Nanobody edits against a bacterial CSD domain-containing protein

The target is a CSD domain-containing protein from Bacteria, with this sequence: MATGTITRIVKDRGFGFIQPEGATQEVFFHKSALESGSFDELAEGGTVEFDTEPDPRQPERSRAVRVRPRS
The starting binder is a nanobody, numbered sequentially along its chain: QVQLVESGGGLVQAGGSLRLSCAASGRTSRLLEMGWFRQAPGKERESVAAIFLSNGGTHYADSVKGRFTISRDNSKNTVYLQMNSLKPEDTAVYYCAAVRGGVGRISEFLEYWGQGTQVTVSS
No binding was measured for anything described here; the structures and the effects of the edits are all computed predictions.

The first design makes one edit in CDR2, F52→Y, and it is predicted to be strongly deleterious, so the starting nanobody remains the running best. In that nanobody, F52 lies against the target's G14, F15, F28 and H30, a largely aromatic contact. Tyrosine keeps the ring but adds a polar hydroxyl, and the model finds no clear placement for it. A plausible reason is that CDR2, as it stands, does not accommodate the extra polar group well.

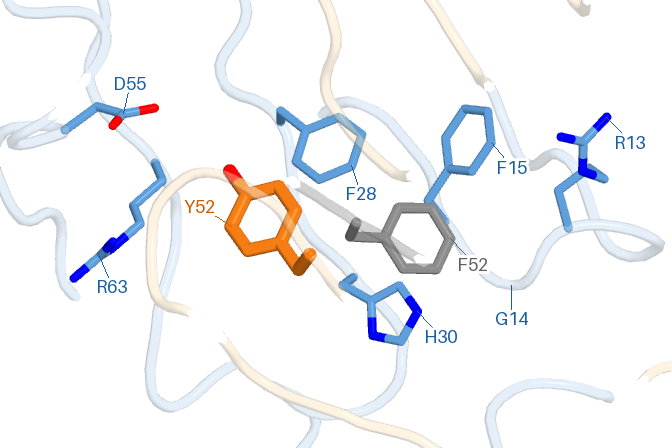
Close-up of F52→Y, with the old side chain in gray, the new one in orange and target residues including F15, F28, H30 and R63 in blue. Here and below, any dashes link polar atoms that lie close in one sampled model; the description keeps to bonds found in a majority of the models.

The second design carries two edits, G57→S in CDR2 and R105→K in CDR3. Together they are predicted to be deleterious, and neither is kept. In the running best, G57 only skirts the target's H30 and S32, while R105 lies along the target's E26 and forms a salt bridge with it. Lysine retains the positive charge but not arginine's broad, flat head group, which may matter beside E26. The new contacts are not clearly resolved, and because the edits were made together, the loss cannot be assigned to either.

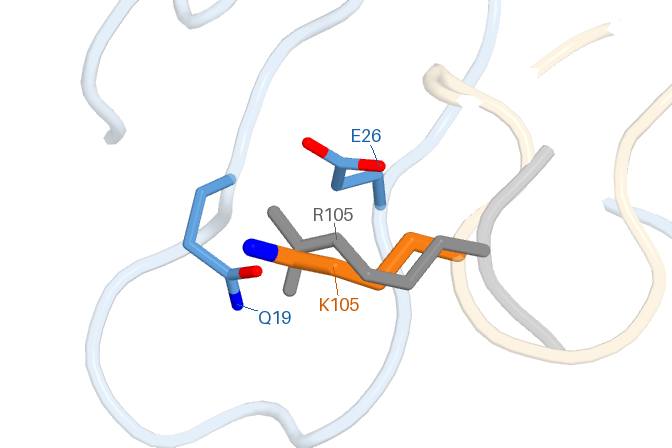
Close-up of R105→K beside the target's Q19 and E26.

The third design changes I106→Y in CDR3, an edit predicted to be deleterious; the running best stands. I106 reaches several target residues at once: F17, E26, V27, F28 and R61. It is a compact, greasy side chain in a mostly greasy setting. Tyrosine is larger and carries a hydroxyl, so it may simply be too big for the space isoleucine fills. The model gives no dependable view of where the new ring goes.

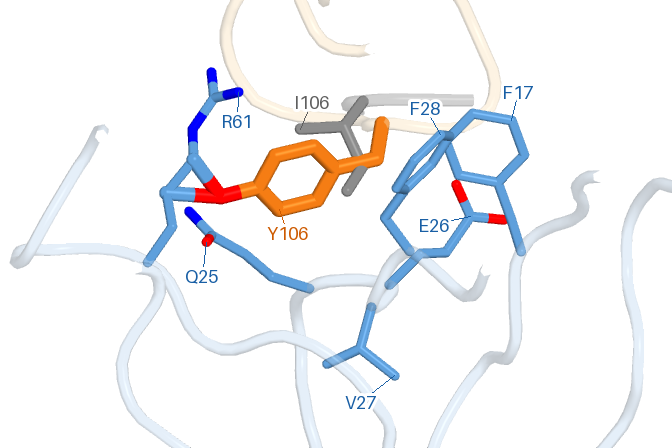
Close-up of I106→Y among the target's F17, E26, V27, F28 and R61.

The fourth design returns to the same CDR3 position with I106→N. This too is predicted to be deleterious, and isoleucine is retained. Asparagine is smaller than tyrosine, but it is polar, and it replaces a side chain that rests on the target's F17, V27 and F28. The likely cost is the loss of greasy contact with those residues, though the modelled complex is too uncertain to show what asparagine touches instead.

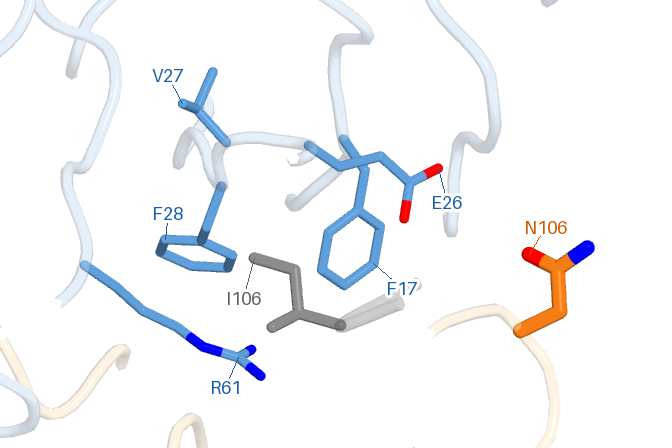
Close-up of I106→N, laid onto the earlier design's pose, near the target's F17, E26, V27, F28 and R61.

The fifth design makes the CDR2 edit S54→G, which is predicted to be neutral, so it is not carried forward. S54 rests on the target's P56, and its backbone hydrogen-bonds to R63. With glycine, that hydrogen bond is gone and only slight contact with P56 and R57 remains. Nearby, the binder's F52 now touches R63 but no longer F15. The gained contact may offset part of what is lost, which would suit a result with little change either way.

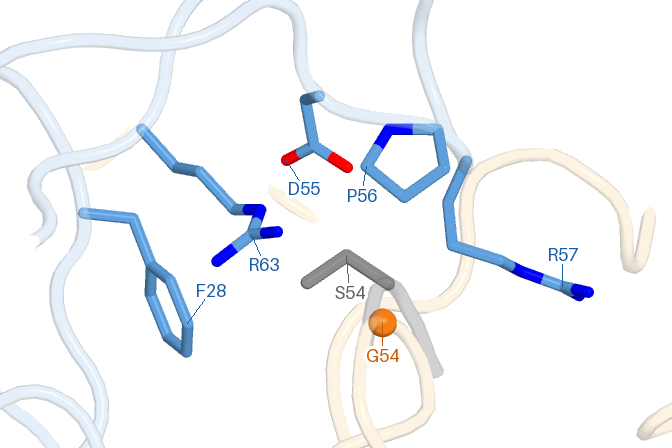
Close-up of S54→G near the target's F28, D55, P56, R57 and R63.

The sixth design replaces N55→D, also in CDR2, and the effect is predicted to be neutral; the running best keeps N55. Asparagine makes only light contact with the target's H30, S32 and R63. Aspartate brings a negative charge and forms a salt bridge with R63, and the neighboring S54 gains a hydrogen bond to the same arginine. Yet in CDR3, I106 loses its contacts with the target's V27 and F28. The new charge pairing may be balanced by that lost greasy contact.

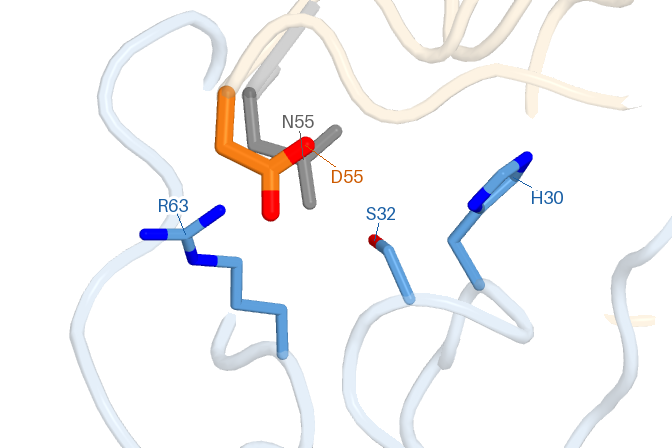
Close-up of N55→D near the target's H30, S32 and R63.

The seventh design puts a negative charge into CDR3 with I106→D, and it is predicted to be strongly deleterious. The running best does not change. Isoleucine here sits against F17, V27 and F28 of the target and also beside E26. Aspartate gives up the greasy surface and places a negative charge near the negative E26, so repulsion is a reasonable explanation. R61 is also close, but its positive charge does not appear to rescue the edit, and no clear new contact can be read from the model.

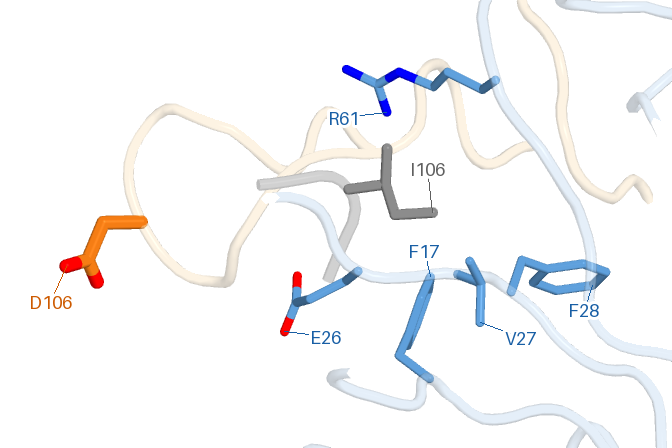
Close-up of I106→D, laid onto the earlier design's pose, near the target's F17, E26, V27, F28 and R61.

The eighth design combines L53→A in CDR2 with S107→G in CDR3. The pair is predicted to be strongly deleterious and is dropped. L53 lies on the target's R57. S107 does more: its backbone hydrogen-bonds to R8 and E26, its side chain hydrogen-bonds to E26, and it rests on F17. Alanine shortens the first side chain and glycine removes the second, including the hydroxyl that can reach E26. Both changes strip away contact, but the design cannot say which one costs more.

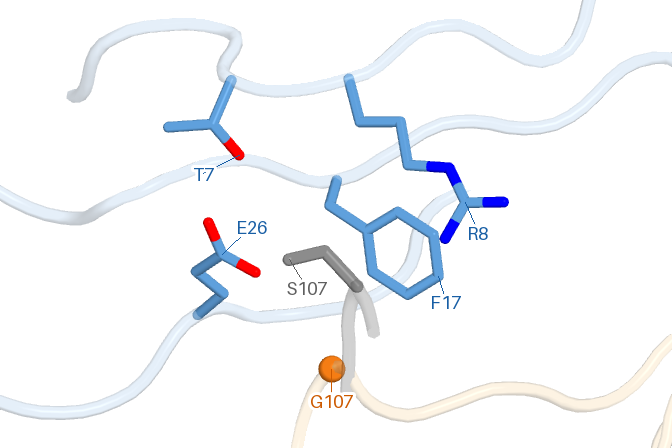
Close-up of S107→G near the target's T7, R8, F17 and E26.

The ninth design joins G57→I in CDR2 to F109→K in CDR3, and the combination is predicted to be strongly deleterious. Neither edit is retained. G57 has only marginal contact with the target's H30 and S32, whereas F109 covers R8, V10, F15 and F17. Lysine would replace an aromatic ring with a positive charge close to the positive R8, an unfavorable exchange on general grounds. The bulkier isoleucine at 57 may contribute as well, so the blame stays shared.

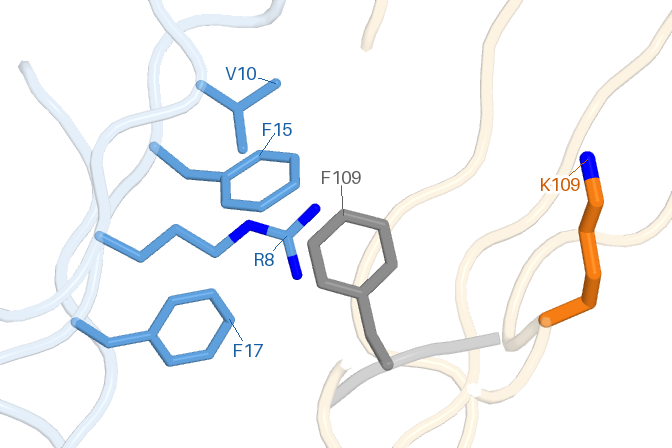
Close-up of F109→K, laid onto the earlier design's pose, near the target's R8, V10, F15 and F17.

The tenth design makes two CDR2 edits together, F52→Y and S54→G. The pair is predicted to be beneficial and becomes the new running best. Y52 keeps contact with the target's F28 and H30, gives up G14 and F15, and gains both contact and a hydrogen bond with R63. G54 stays near P56, R57 and R63 without firm contact. Alone, the tyrosine was predicted to be strongly deleterious and the glycine neutral, so the benefit appears to belong to the combination. Perhaps the small glycine leaves room for the tyrosine.

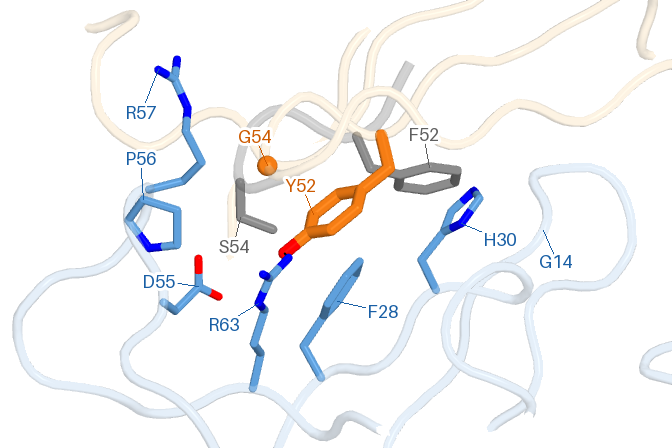
Close-up of F52→Y and S54→G near the target's F28, H30, P56, R57 and R63.

The eleventh design tests I106→D in this new setting, and the edit is again predicted to be strongly deleterious. The running best keeps isoleucine, which here touches the target's F17, E26, F28 and R61. The altered CDR2 does not make aspartate acceptable. The same inference holds as before: a negative charge next to E26, in place of a greasy side chain on F17 and F28, is a poor match.

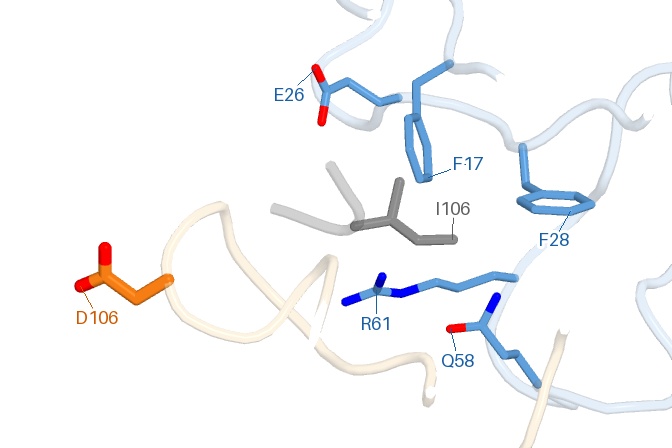
Close-up of I106→D, laid onto the earlier design's pose, near the target's F17, E26, F28, Q58 and R61.

The twelfth design changes L31→I in CDR1. It is predicted to be beneficial, and I31 joins the running best. Before and after, the contact at this position is the same, a backbone hydrogen bond to the target's R57, so the side chain's own contacts do not explain the gain. Elsewhere, the backbone of the binder's A97 gains a hydrogen bond to R13. Isoleucine, branched closer to the backbone than leucine, may hold the loop a little more firmly, but that is only a possibility.

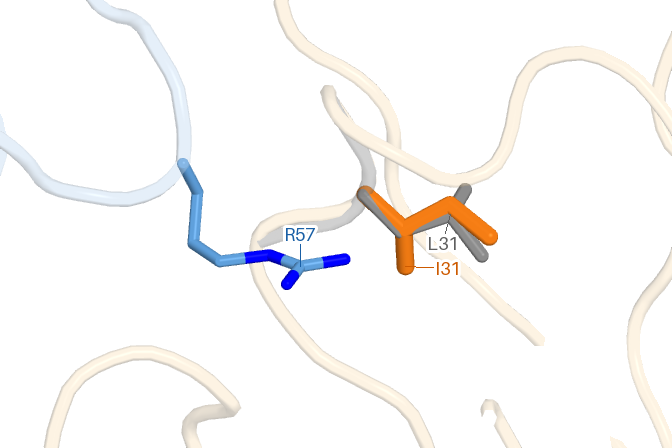
Close-up of L31→I beside the target's R57.

The thirteenth design pairs two CDR3 edits, A98→L and S107→N. Together they are predicted to be strongly deleterious, and the running best is unchanged. A98 is small and only grazes the target's R13. S107 is engaged with R8, E26 and F17 through its backbone and its side chain. Asparagine is still polar but larger than serine, and leucine is much larger than alanine, so crowding at either site is plausible. The model does not separate the two.

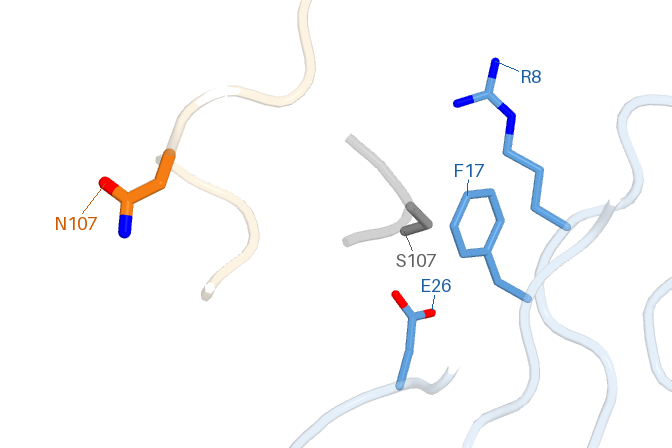
Close-up of S107→N, laid onto the earlier design's pose, near the target's R8, F17 and E26.

The fourteenth design tries I106→E in CDR3, an edit predicted to be strongly deleterious, and it is not kept. In the running best, I106 now rests on the target's F17, E26 and R61. Glutamate is longer than aspartate but has the same negative charge, and it too would sit close to E26. Like charges and the loss of greasy contact with F17 are the likeliest reasons, since the extra length brings no predicted relief.

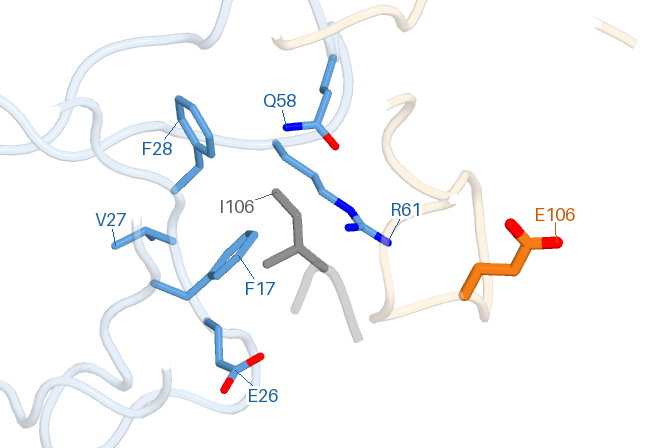
Close-up of I106→E, laid onto the earlier design's pose, near the target's F17, E26, F28, Q58 and R61.

The fifteenth design makes a conservative-looking edit in CDR3, V103→L, yet it is predicted to be strongly deleterious. Valine stays. Its listed role is a backbone hydrogen bond to the target's R61, which a change of side chain need not remove. The contacts therefore do not explain the size of the loss. Leucine is one carbon larger and might disturb the loop, but this remains a guess.

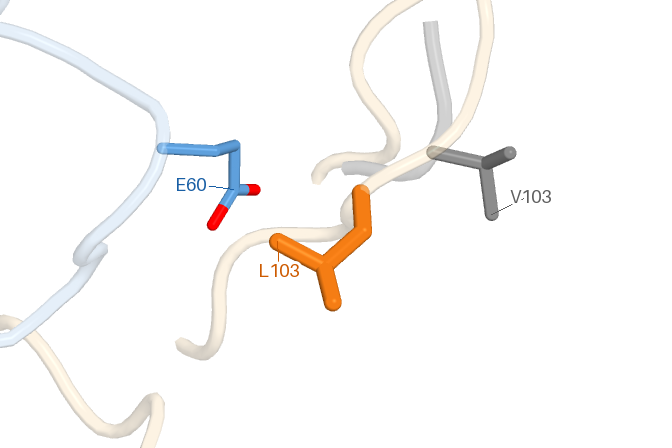
Close-up of V103→L, laid onto the earlier design's pose, with the target's E60.

The sixteenth design changes G104→D in CDR3, and it is predicted to be beneficial, giving a new running best. G104 makes a backbone hydrogen bond to the target's R61; D104 loses it and stays only loosely near that arginine. H59 gains a side-chain hydrogen bond to the backbone of D12, while E33, A50 and A97 each lose a contact with R13. The tally does not clearly account for the gain. One modest inference is that a negative charge near the positive R61 is welcome, even without a defined salt bridge.

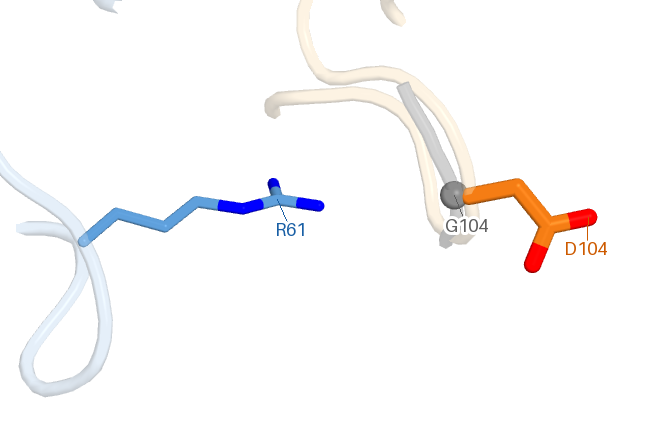
Close-up of G104→D near the target's R61.

The seventeenth design adds a single methyl group with G101→A in CDR3. It is predicted to be strongly deleterious, and glycine is retained. Position 101 itself looks the same, with faint contact to the target's Q58 and R61. The changes lie elsewhere: S29 loses its backbone hydrogen bond to R57, R105 loses its salt bridge with E26, and R30 comes close to R61, a pairing of like charges. The methyl group may force the loop to shift.

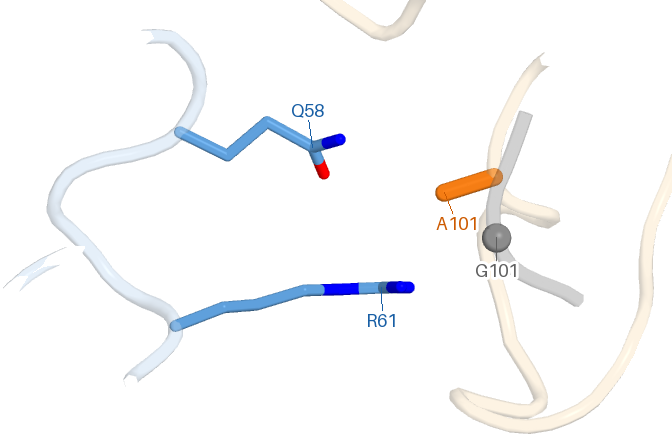
Close-up of G101→A near the target's Q58 and R61.

The eighteenth design combines Y52→R in CDR2 with I106→V in CDR3, a pair predicted to be strongly deleterious, so both original residues remain. Y52 rests on the target's F28 and H30 and hydrogen-bonds to R63; arginine would lose the ring and set one positive charge near another. I106 touches F17, E26, Q58 and R61, and valine is greasy but shorter. The charge clash at 52 seems the more serious change, yet the share due to valine is unknown.

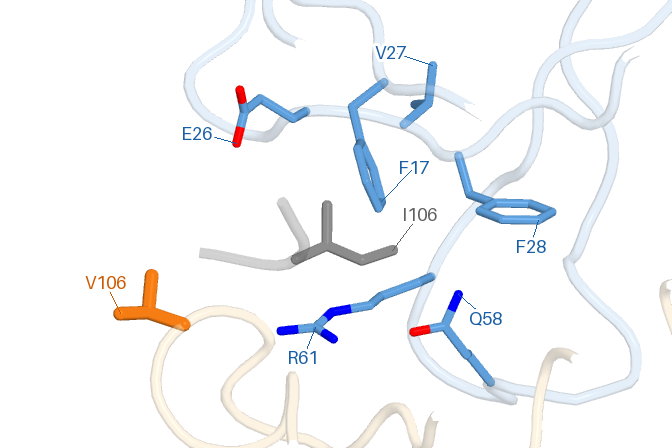
Close-up of I106→V, laid onto the earlier design's pose, near the target's F17, E26, F28, Q58 and R61.

The nineteenth design makes the CDR3 edit S107→R, which is predicted to be strongly deleterious and is not carried forward. Serine fits closely here, with a backbone hydrogen bond to the target's R8, a side-chain hydrogen bond to E26 and contact with F17. Arginine is far larger and brings a positive charge near R8. Its charge could in principle suit E26, but size and repulsion from R8 may outweigh that.

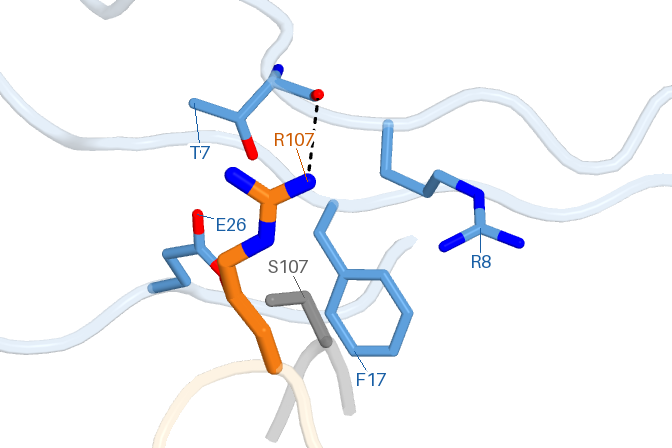
Close-up of S107→R near the target's T7, R8, F17 and E26.

The overall best is the sixteenth design, which differs from the start by L31→I, F52→Y, S54→G and G104→D and is predicted to be a large improvement on it: QVQLVESGGGLVQAGGSLRLSCAASGRTSRILEMGWFRQAPGKERESVAAIYLGNGGTHYADSVKGRFTISRDNSKNTVYLQMNSLKPEDTAVYYCAAVRGGVDRISEFLEYWGQGTQVTVSS

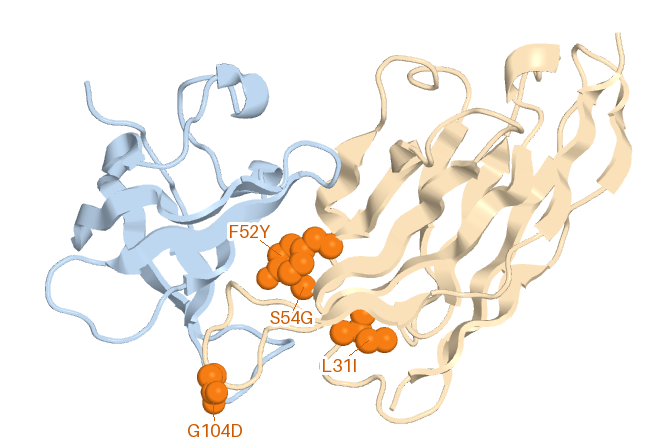
The whole final complex, with the target in pale blue, the binder in pale orange and the side chains that differ from the start as orange spheres.

Taken together, the predictions favor a binder that meets this target with greasy and aromatic side chains at the center and well-placed polar groups around them. Position 106 should stay isoleucine: tyrosine, asparagine, aspartate and glutamate are all predicted to be deleterious there, and valine was tried only alongside another edit. The target's F17 calls for a greasy partner, and nearby E26 argues against negative charge. Position 109 appears to want an aromatic ring over R8, V10, F15 and F17, although its lysine edit came with a second change.

At position 52, the predictions favor tyrosine when position 54 is glycine, where it can meet F28, H30 and R63; tyrosine beside S54 fares badly. At 107, a small serine that reaches E26 is preferred. Arginine fails there alone, while glycine and asparagine were tested only in pairs. R105 offers the positive charge that E26 can pair with, and aspartate at 104 is favored near R61.

H59, S47 and E111 were never varied, but their modelled contacts with D12, K31 and R13 suggest keeping them. The predictions also advise against bulk in the CDR3 loop at 101 and 103, where even small additions are costly, and against placing positive charge near R8 or R63.